User: The target is a putative toxin-antitoxin system toxin component, PIN family, from unclassified Bacteroidota.

Target sequence: MSVFRPRRFVLDTNVLISALLTPQGHSRQAFDKANRNGFLLHSEQTLAELEDVIHRERFDNYVTDAERARFLADVLAKSVFAAPSESVTACSDPDDDAFLELALAGEARFVVTGNLDDFPPSPWRGVSILAPAAFLEADLET

Starting nanobody, numbered sequentially: QVQLVESGGGLVQAGGSLRLSCAASGSLSIIAIMGWYRQAPGKQRELVAAITSQERTKYADSVKGRFTLSRDNAKNTVYLQMNSLKPEDTAVYYCNVDDRDDYWGQGTQVTVSS

Here is the predicted structure of the unmutated complex.
Amino acid sequence: MSVFRPRRFVLDTNVLISALLTPQGHSRQAFDKANRNGFLLHSEQTLAELEDVIHRERFDNYVTDAERARFLADVLAKSVFAAPSESVTACSDPDDDAFLELALAGEARFVVTGNLDDFPPSPWRGVSILAPAAFLEADLET
Amino acid sequence: QVQLVESGGGLVQAGGSLRLSCAASGSLSIIAIMGWYRQAPGKQRELVAAITSQERTKYADSVKGRFTLSRDNAKNTVYLQMNSLKPEDTAVYYCNVDDRDDYWGQGTQVTVSS
């Protein structure tokens, strides 16, 4: 039986936003599972995207500024920063390549995304790319 | 390759304190996770505490509030301050670094007598 040890996880921006907006949803449960079993990864680029998206006016009816600030602080407290050096061109939306670049730089074994169709087939270069519901069922010990 | 040197183990009475050190030779990346595991006779090795280069920590429930893990990035060294020690803390303590590969120290014995 293997020893439990903390792992590194990439959760894309939409998963993090969904975790904030829907406290009982699969994205929130995935956020909690990742944080119980290790640390989140961010780069300067993915953190900047999260900070931009979380403050967009379309969310004003769902979350207060105080809730946004608490969530951002919580994410930062649970994160390890990595500095991607390899450029990746694999996603339909080029902006999402940043999450794969981050996974390589941080040696994450998991990327969690609600938009699997945008990403290459899983596994990709040793990275499991999973929707939140599938991540909740995944065995993290391997 | 990374080599790990643990120090600071020994014999201590229950309620006492010890401070473990682990120095890593070589370069560690910014994503390296350093930490301590322990193994008591007849038991599986278990996580005690882990820390990132940005000083984010995780602790086993059995040690929360008693043990504090800190990290000196300039020296690639972690320190485990162990307070309020109990006989059930008796184990070999192993330093670990998770940085591309998984590196383990040789272990240092901690014995807590009642």

Advisor: All structures and outcomes here are computed by comparing predicted interfaces, and none is measured.

User: Is I31->H + K58->V in the binder an upgrade?

Advisor: No, it is predicted to be a large downgrade. Binder I31 rests against target R8, V80, A82, G106 and E107, while K58 hydrogen-bonds to the backbone of target N35 and G38. Valine cannot make those bonds, but the variant has no reliable placement, so neither swap can be singled out.

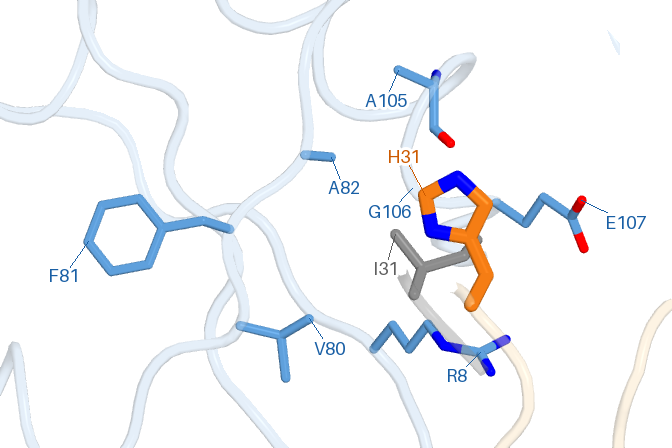
I31->H near target R8, V80 and E107, with the old side chain gray, the new one orange and target residues blue. Each close-up shows one of several predicted models, with close polar atoms joined by dashes; the description keeps to bonds found in a majority of the models.

User: Compare R56->L with the starting design: which binds more tightly?

Advisor: The variant, by a wide predicted margin, and it becomes the best design so far. Arginine touches target F39 and A77 and bonds to the L76 and A77 backbone. Leucine gives up those bonds but adds contact with K78 and S79, while binder Q54 gains a hydrogen bond to the target F81 backbone. A closer fit of CDR2 may explain the gain.

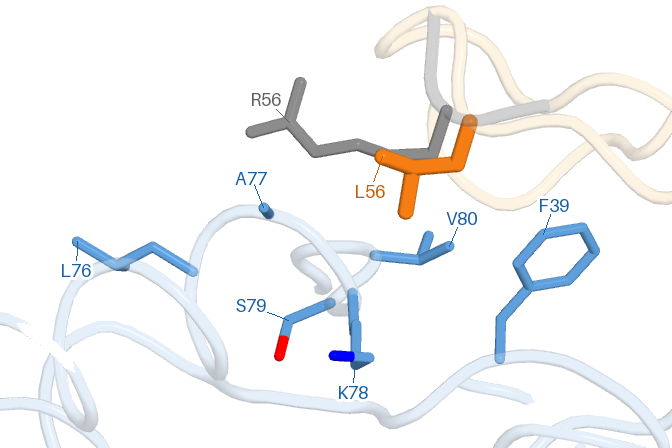
R56->L beside target F39 and L76 through V80.

User: Give a verdict on L56->F: tighter, looser or the same?

Advisor: Much looser, as modelled. The ring meets target L76 and A77 but loses F39, K78 and S79, and binder I31 slips off target R8. Shape seems to matter more here than hydrophobic bulk.

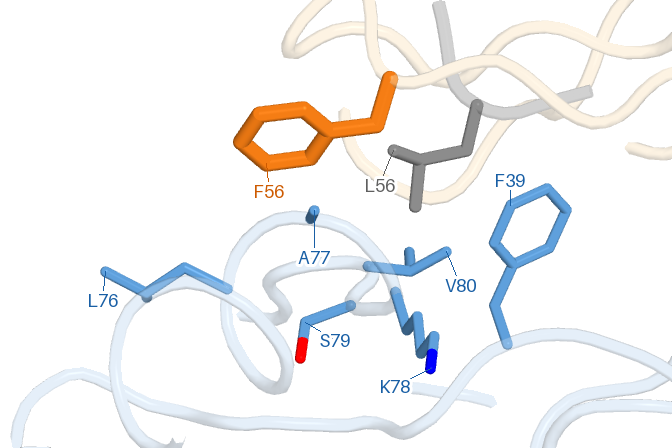
L56->F beside target F39, L76 and A77.

User: Is A32->W + I33->V + T52->L + Q54->F an upgrade?

Advisor: No, a large predicted downgrade. Binder I33 and T52 normally flank target F39, and Q54 bonds to the target F81 backbone, which phenylalanine's side chain cannot do. No dependable complex emerges to show which swap hurts.

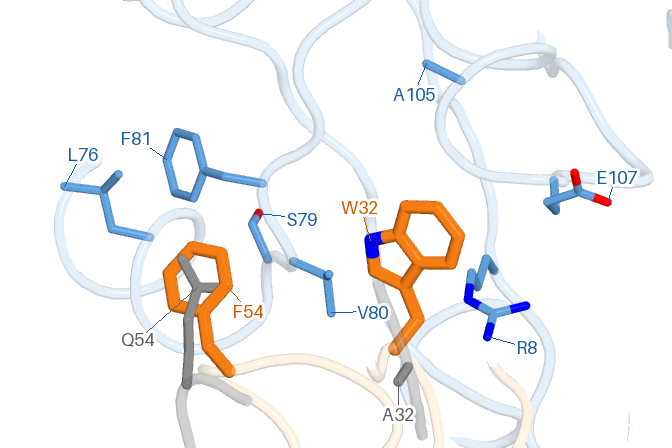
Q54->F and A32->W, overlaid on the earlier pose, near target R8, V80 and F81.

User: Which binds more tightly, I31->V + A32->S or the best design so far?

Advisor: The variant, in the prediction, so both swaps carry forward. The smaller V31 keeps the backbone hydrogen bond to target R8 and still touches G106 and E107. S32, like alanine, only grazes R8. Binder R100 gains a backbone bond to target E107 while binder D98 loses one to R8, so the loops may settle differently. Neither swap can take sole credit.

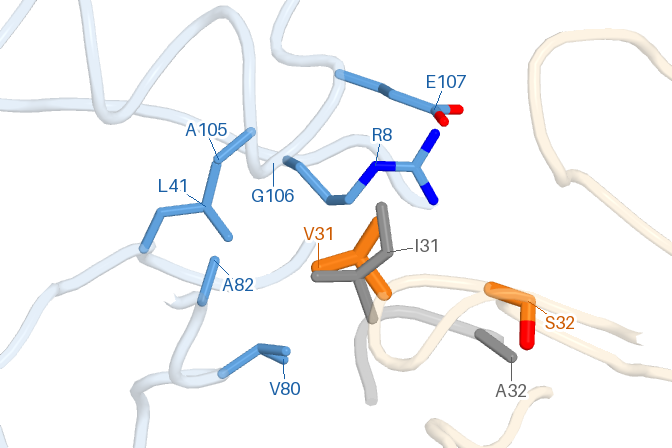
I31->V and A32->S near target R8, G106 and E107.

User: What is the verdict on S29->H + T52->W?

Advisor: Much looser binding is predicted. Binder S29 only brushes target E107, but T52 nestles against target F39 and V80. Tryptophan may be too large there, though the variant's position is too uncertain to tell.

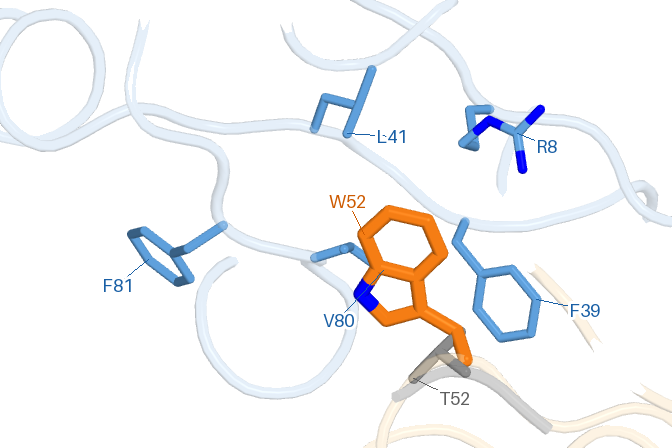
T52->W, overlaid on the earlier pose, near target F39 and V80.

User: Is R100->E an upgrade?

Advisor: No, more of a predicted sidegrade, and R100 stays. This CDR3 swap turns a salt bridge with target E107 into a pairing of like charges, yet the backbone bond and side-chain contact persist, and binder V31 gains contact with target A82. The salt bridge appears dispensable.

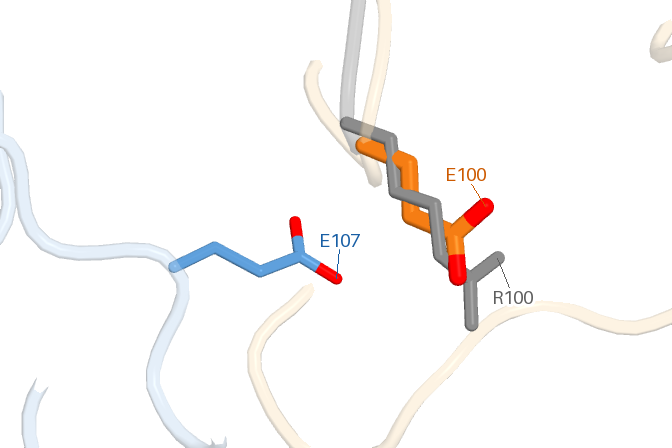
R100->E beside target E107.

User: Compare S29->R + S32->N + L56->P + T57->E with the best design so far: which binds more tightly?

Advisor: The existing design, by a large computed margin. Of these binder residues, only L56 makes substantial contact, with target F39, K78 and S79. Proline could distort CDR2, but without a credible placement that remains a guess.

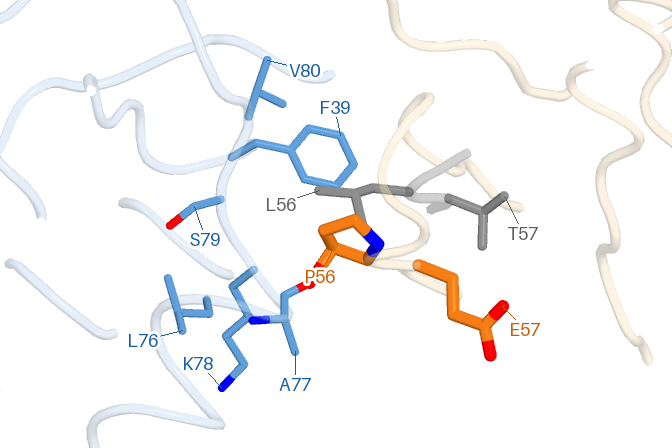
L56->P and T57->E near target F39, K78 and S79.

User: Tighter, looser or the same for I33->W + K58->L + D99->Y + R100->G?

Advisor: Far looser, as predicted. The swaps put a bulky ring where binder I33 meets target R8 and F39, remove the amine that bonds to target N35 and G38, and strip the side chain lying against target E107. The model finds no settled arrangement, leaving the cause open.

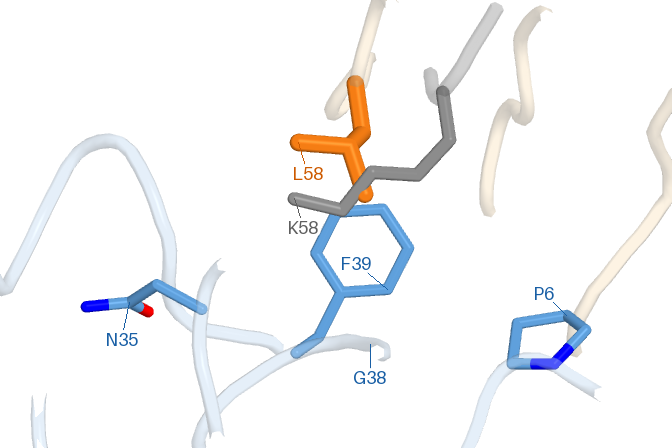
K58->L near target N35, G38 and F39.

User: Is L56->M + D98->Y an upgrade?

Advisor: No, a large downgrade is expected. Methionine replaces the branched leucine against target F39, and tyrosine cannot reproduce binder D98's salt bridge with target R8. Losing that charge is a plausible cause, but the variant docks too uncertainly to confirm it.

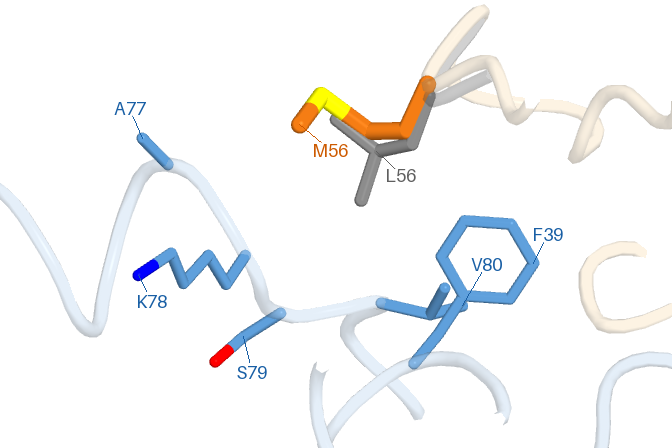
L56->M, overlaid on the earlier pose, near target F39, K78 and S79.

User: Which binds more tightly, I30->S + L56->K + T57->N + D102->N or the best design so far?

Advisor: The variant is predicted to, and all four swaps carry forward. Binder K56 lies along target F39, A77 and V80 and hydrogen-bonds to the L76 and S79 backbone, pairing a greasy stem with a polar tip. N102 trades a salt bridge with target R5 for a hydrogen bond, while binder D98 now pairs with both R5 and R8. S30 and N57 remain peripheral. The gain belongs to the set as a whole.

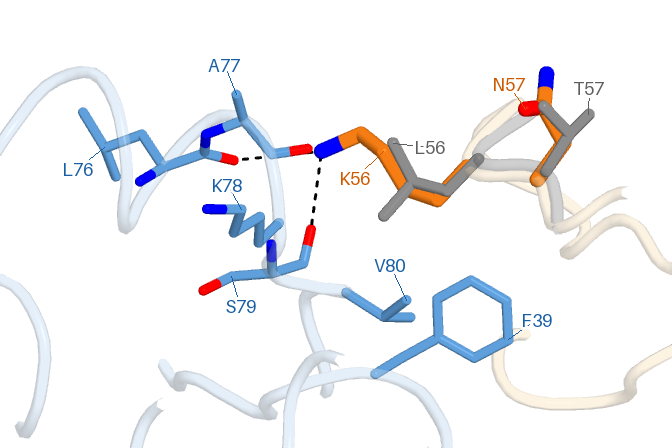
L56->K and T57->N near target F39, L76 and S79.

User: Give a verdict on N57->H + D98->G + D99->E + R100->G.

Advisor: Looser, in the model. Glycines erase binder D98's salt bridges to target R5 and R8 and R100's hold on target E107, while H57 stays marginal. Binder E99 reaches target R7 and forms a salt bridge with R8, which may partly compensate.

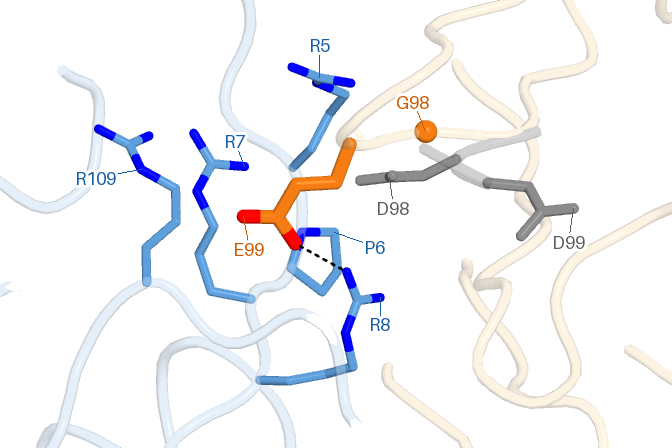
D99->E and D98->G near target R5, R7 and R8, with the old binder overlaid on the new pose.

User: Is S29->A + S32->D + D98->S + D99->G an upgrade?

Advisor: No, a large computed downgrade. Binder S98 offers only a backbone bond to target R8, and D32 brings negative charge near target E107. A29 and G99 hardly engage, and binder I33 loses R8. Leaving the target's arginines without an acidic partner probably contributes.

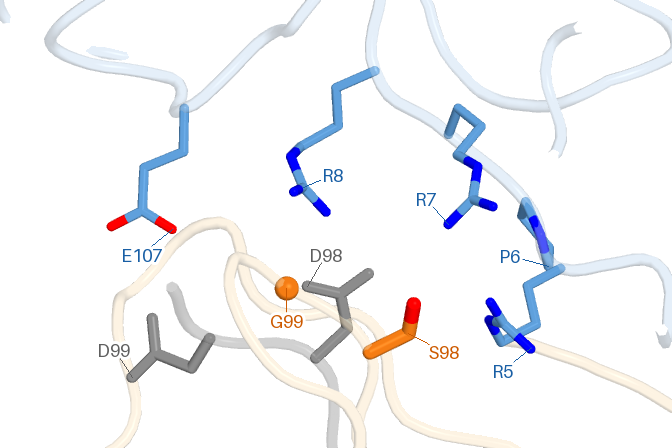
D98->S and D99->G near target R5, R8 and E107.

User: Compare T52->L with the best design so far: which binds more tightly?

Advisor: The existing design, by a wide predicted margin. Leucine still touches target F39 and V80, but binder Q54 loses both V80 and its bond to the target F81 backbone. The larger side chain seems to displace its CDR2 neighbour.

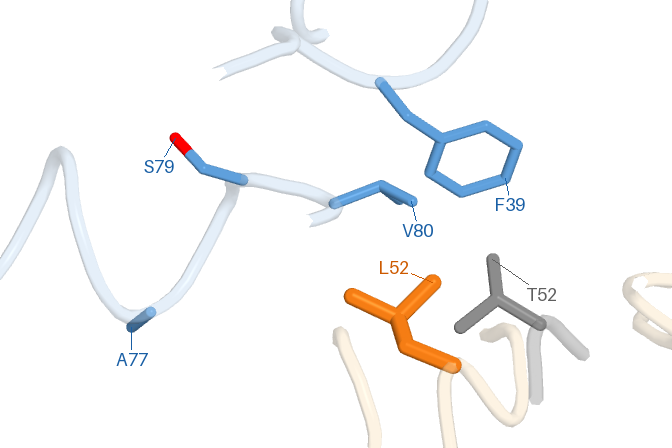
T52->L beside target F39 and V80.

User: And the verdict on I33->L?

Advisor: Predicted looser. Leucine keeps target F39 but shifts from R8 to P6, while binder V31 loses R8 and binder A50 loses P6. The two side chains are the same size, so isoleucine's branching probably fits better.

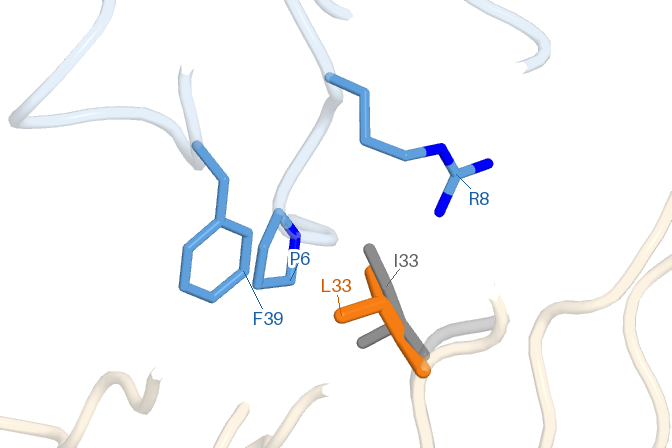
I33->L among target P6, R8 and F39.

User: Is N57->Y an upgrade?

Advisor: No, a sidegrade in the prediction, so N57 stays. Either side chain only skims target F39, and the ring finds no new partner.

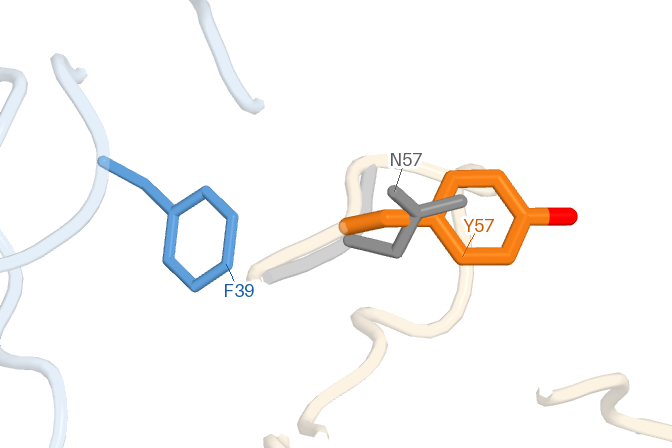
N57->Y near target F39.

User: Which binds more tightly, D98->N or the best design so far?

Advisor: The existing design, by a large modelled margin. Asparagine hydrogen-bonds to target R8, but the salt bridges with R5 and R8 disappear. Because it nearly matches aspartate in shape, this single swap points to the negative charge as the important feature.

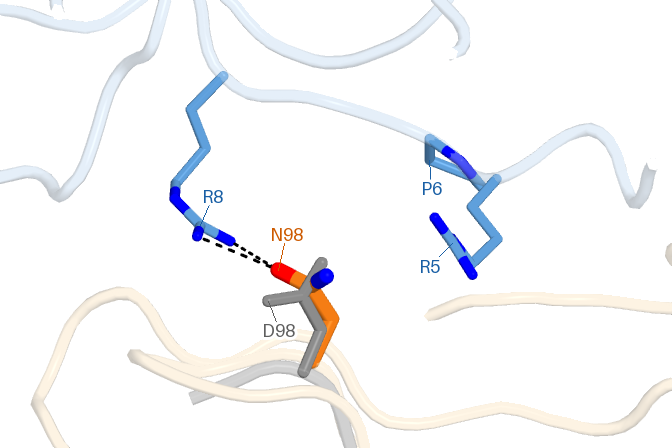
D98->N near target R5 and R8.

User: Which design is best overall, and what does this target want?

Advisor: The best carries I30->S + I31->V + A32->S + R56->K + T57->N + D102->N. It has a confidently modelled interface and is predicted to bind far better than the start.

Final sequence: QVQLVESGGGLVQAGGSLRLSCAASGSLSSVSIMGWYRQAPGKQRELVAAITSQEKNKYADSVKGRFTLSRDNAKNTVYLQMNSLKPEDTAVYYCNVDDRDNYWGQGTQVTVSS

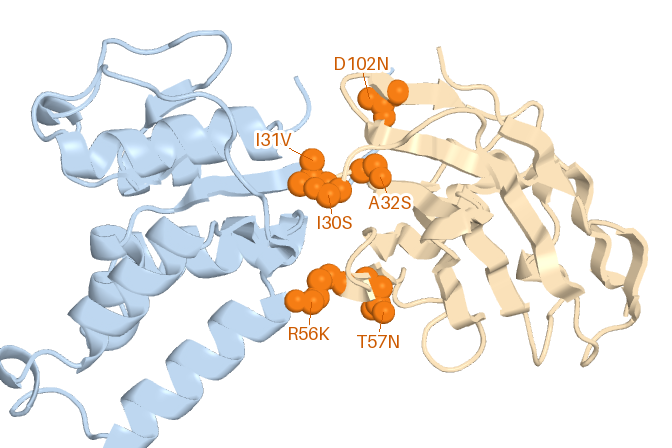
The final complex, with the target pale blue, the binder pale orange and side chains that differ from the start as orange spheres.

The predictions favor an acidic residue at binder position 98, facing target R5 and R8, and closely fitting side chains around target F39: isoleucine at 33 and the small threonine at 52. At 56 they favor leucine or, alongside its companion swaps, a lysine that reaches the target backbone.

The best design also keeps binder Q54 and K58 bonded to the target backbone, and a compact V31 against target R8 and E107, though none of these is tested alone. Binder framework residues Y37, Q44, R45, L47 and W104 cover the target's N-terminal stretch and go unvaried.

Binder position 57 tolerates a ring and 100 a charge reversal, with no predicted gain. The predictions argue against neutralizing 98, enlarging 52, changing the branching at 33 or placing phenylalanine at 56.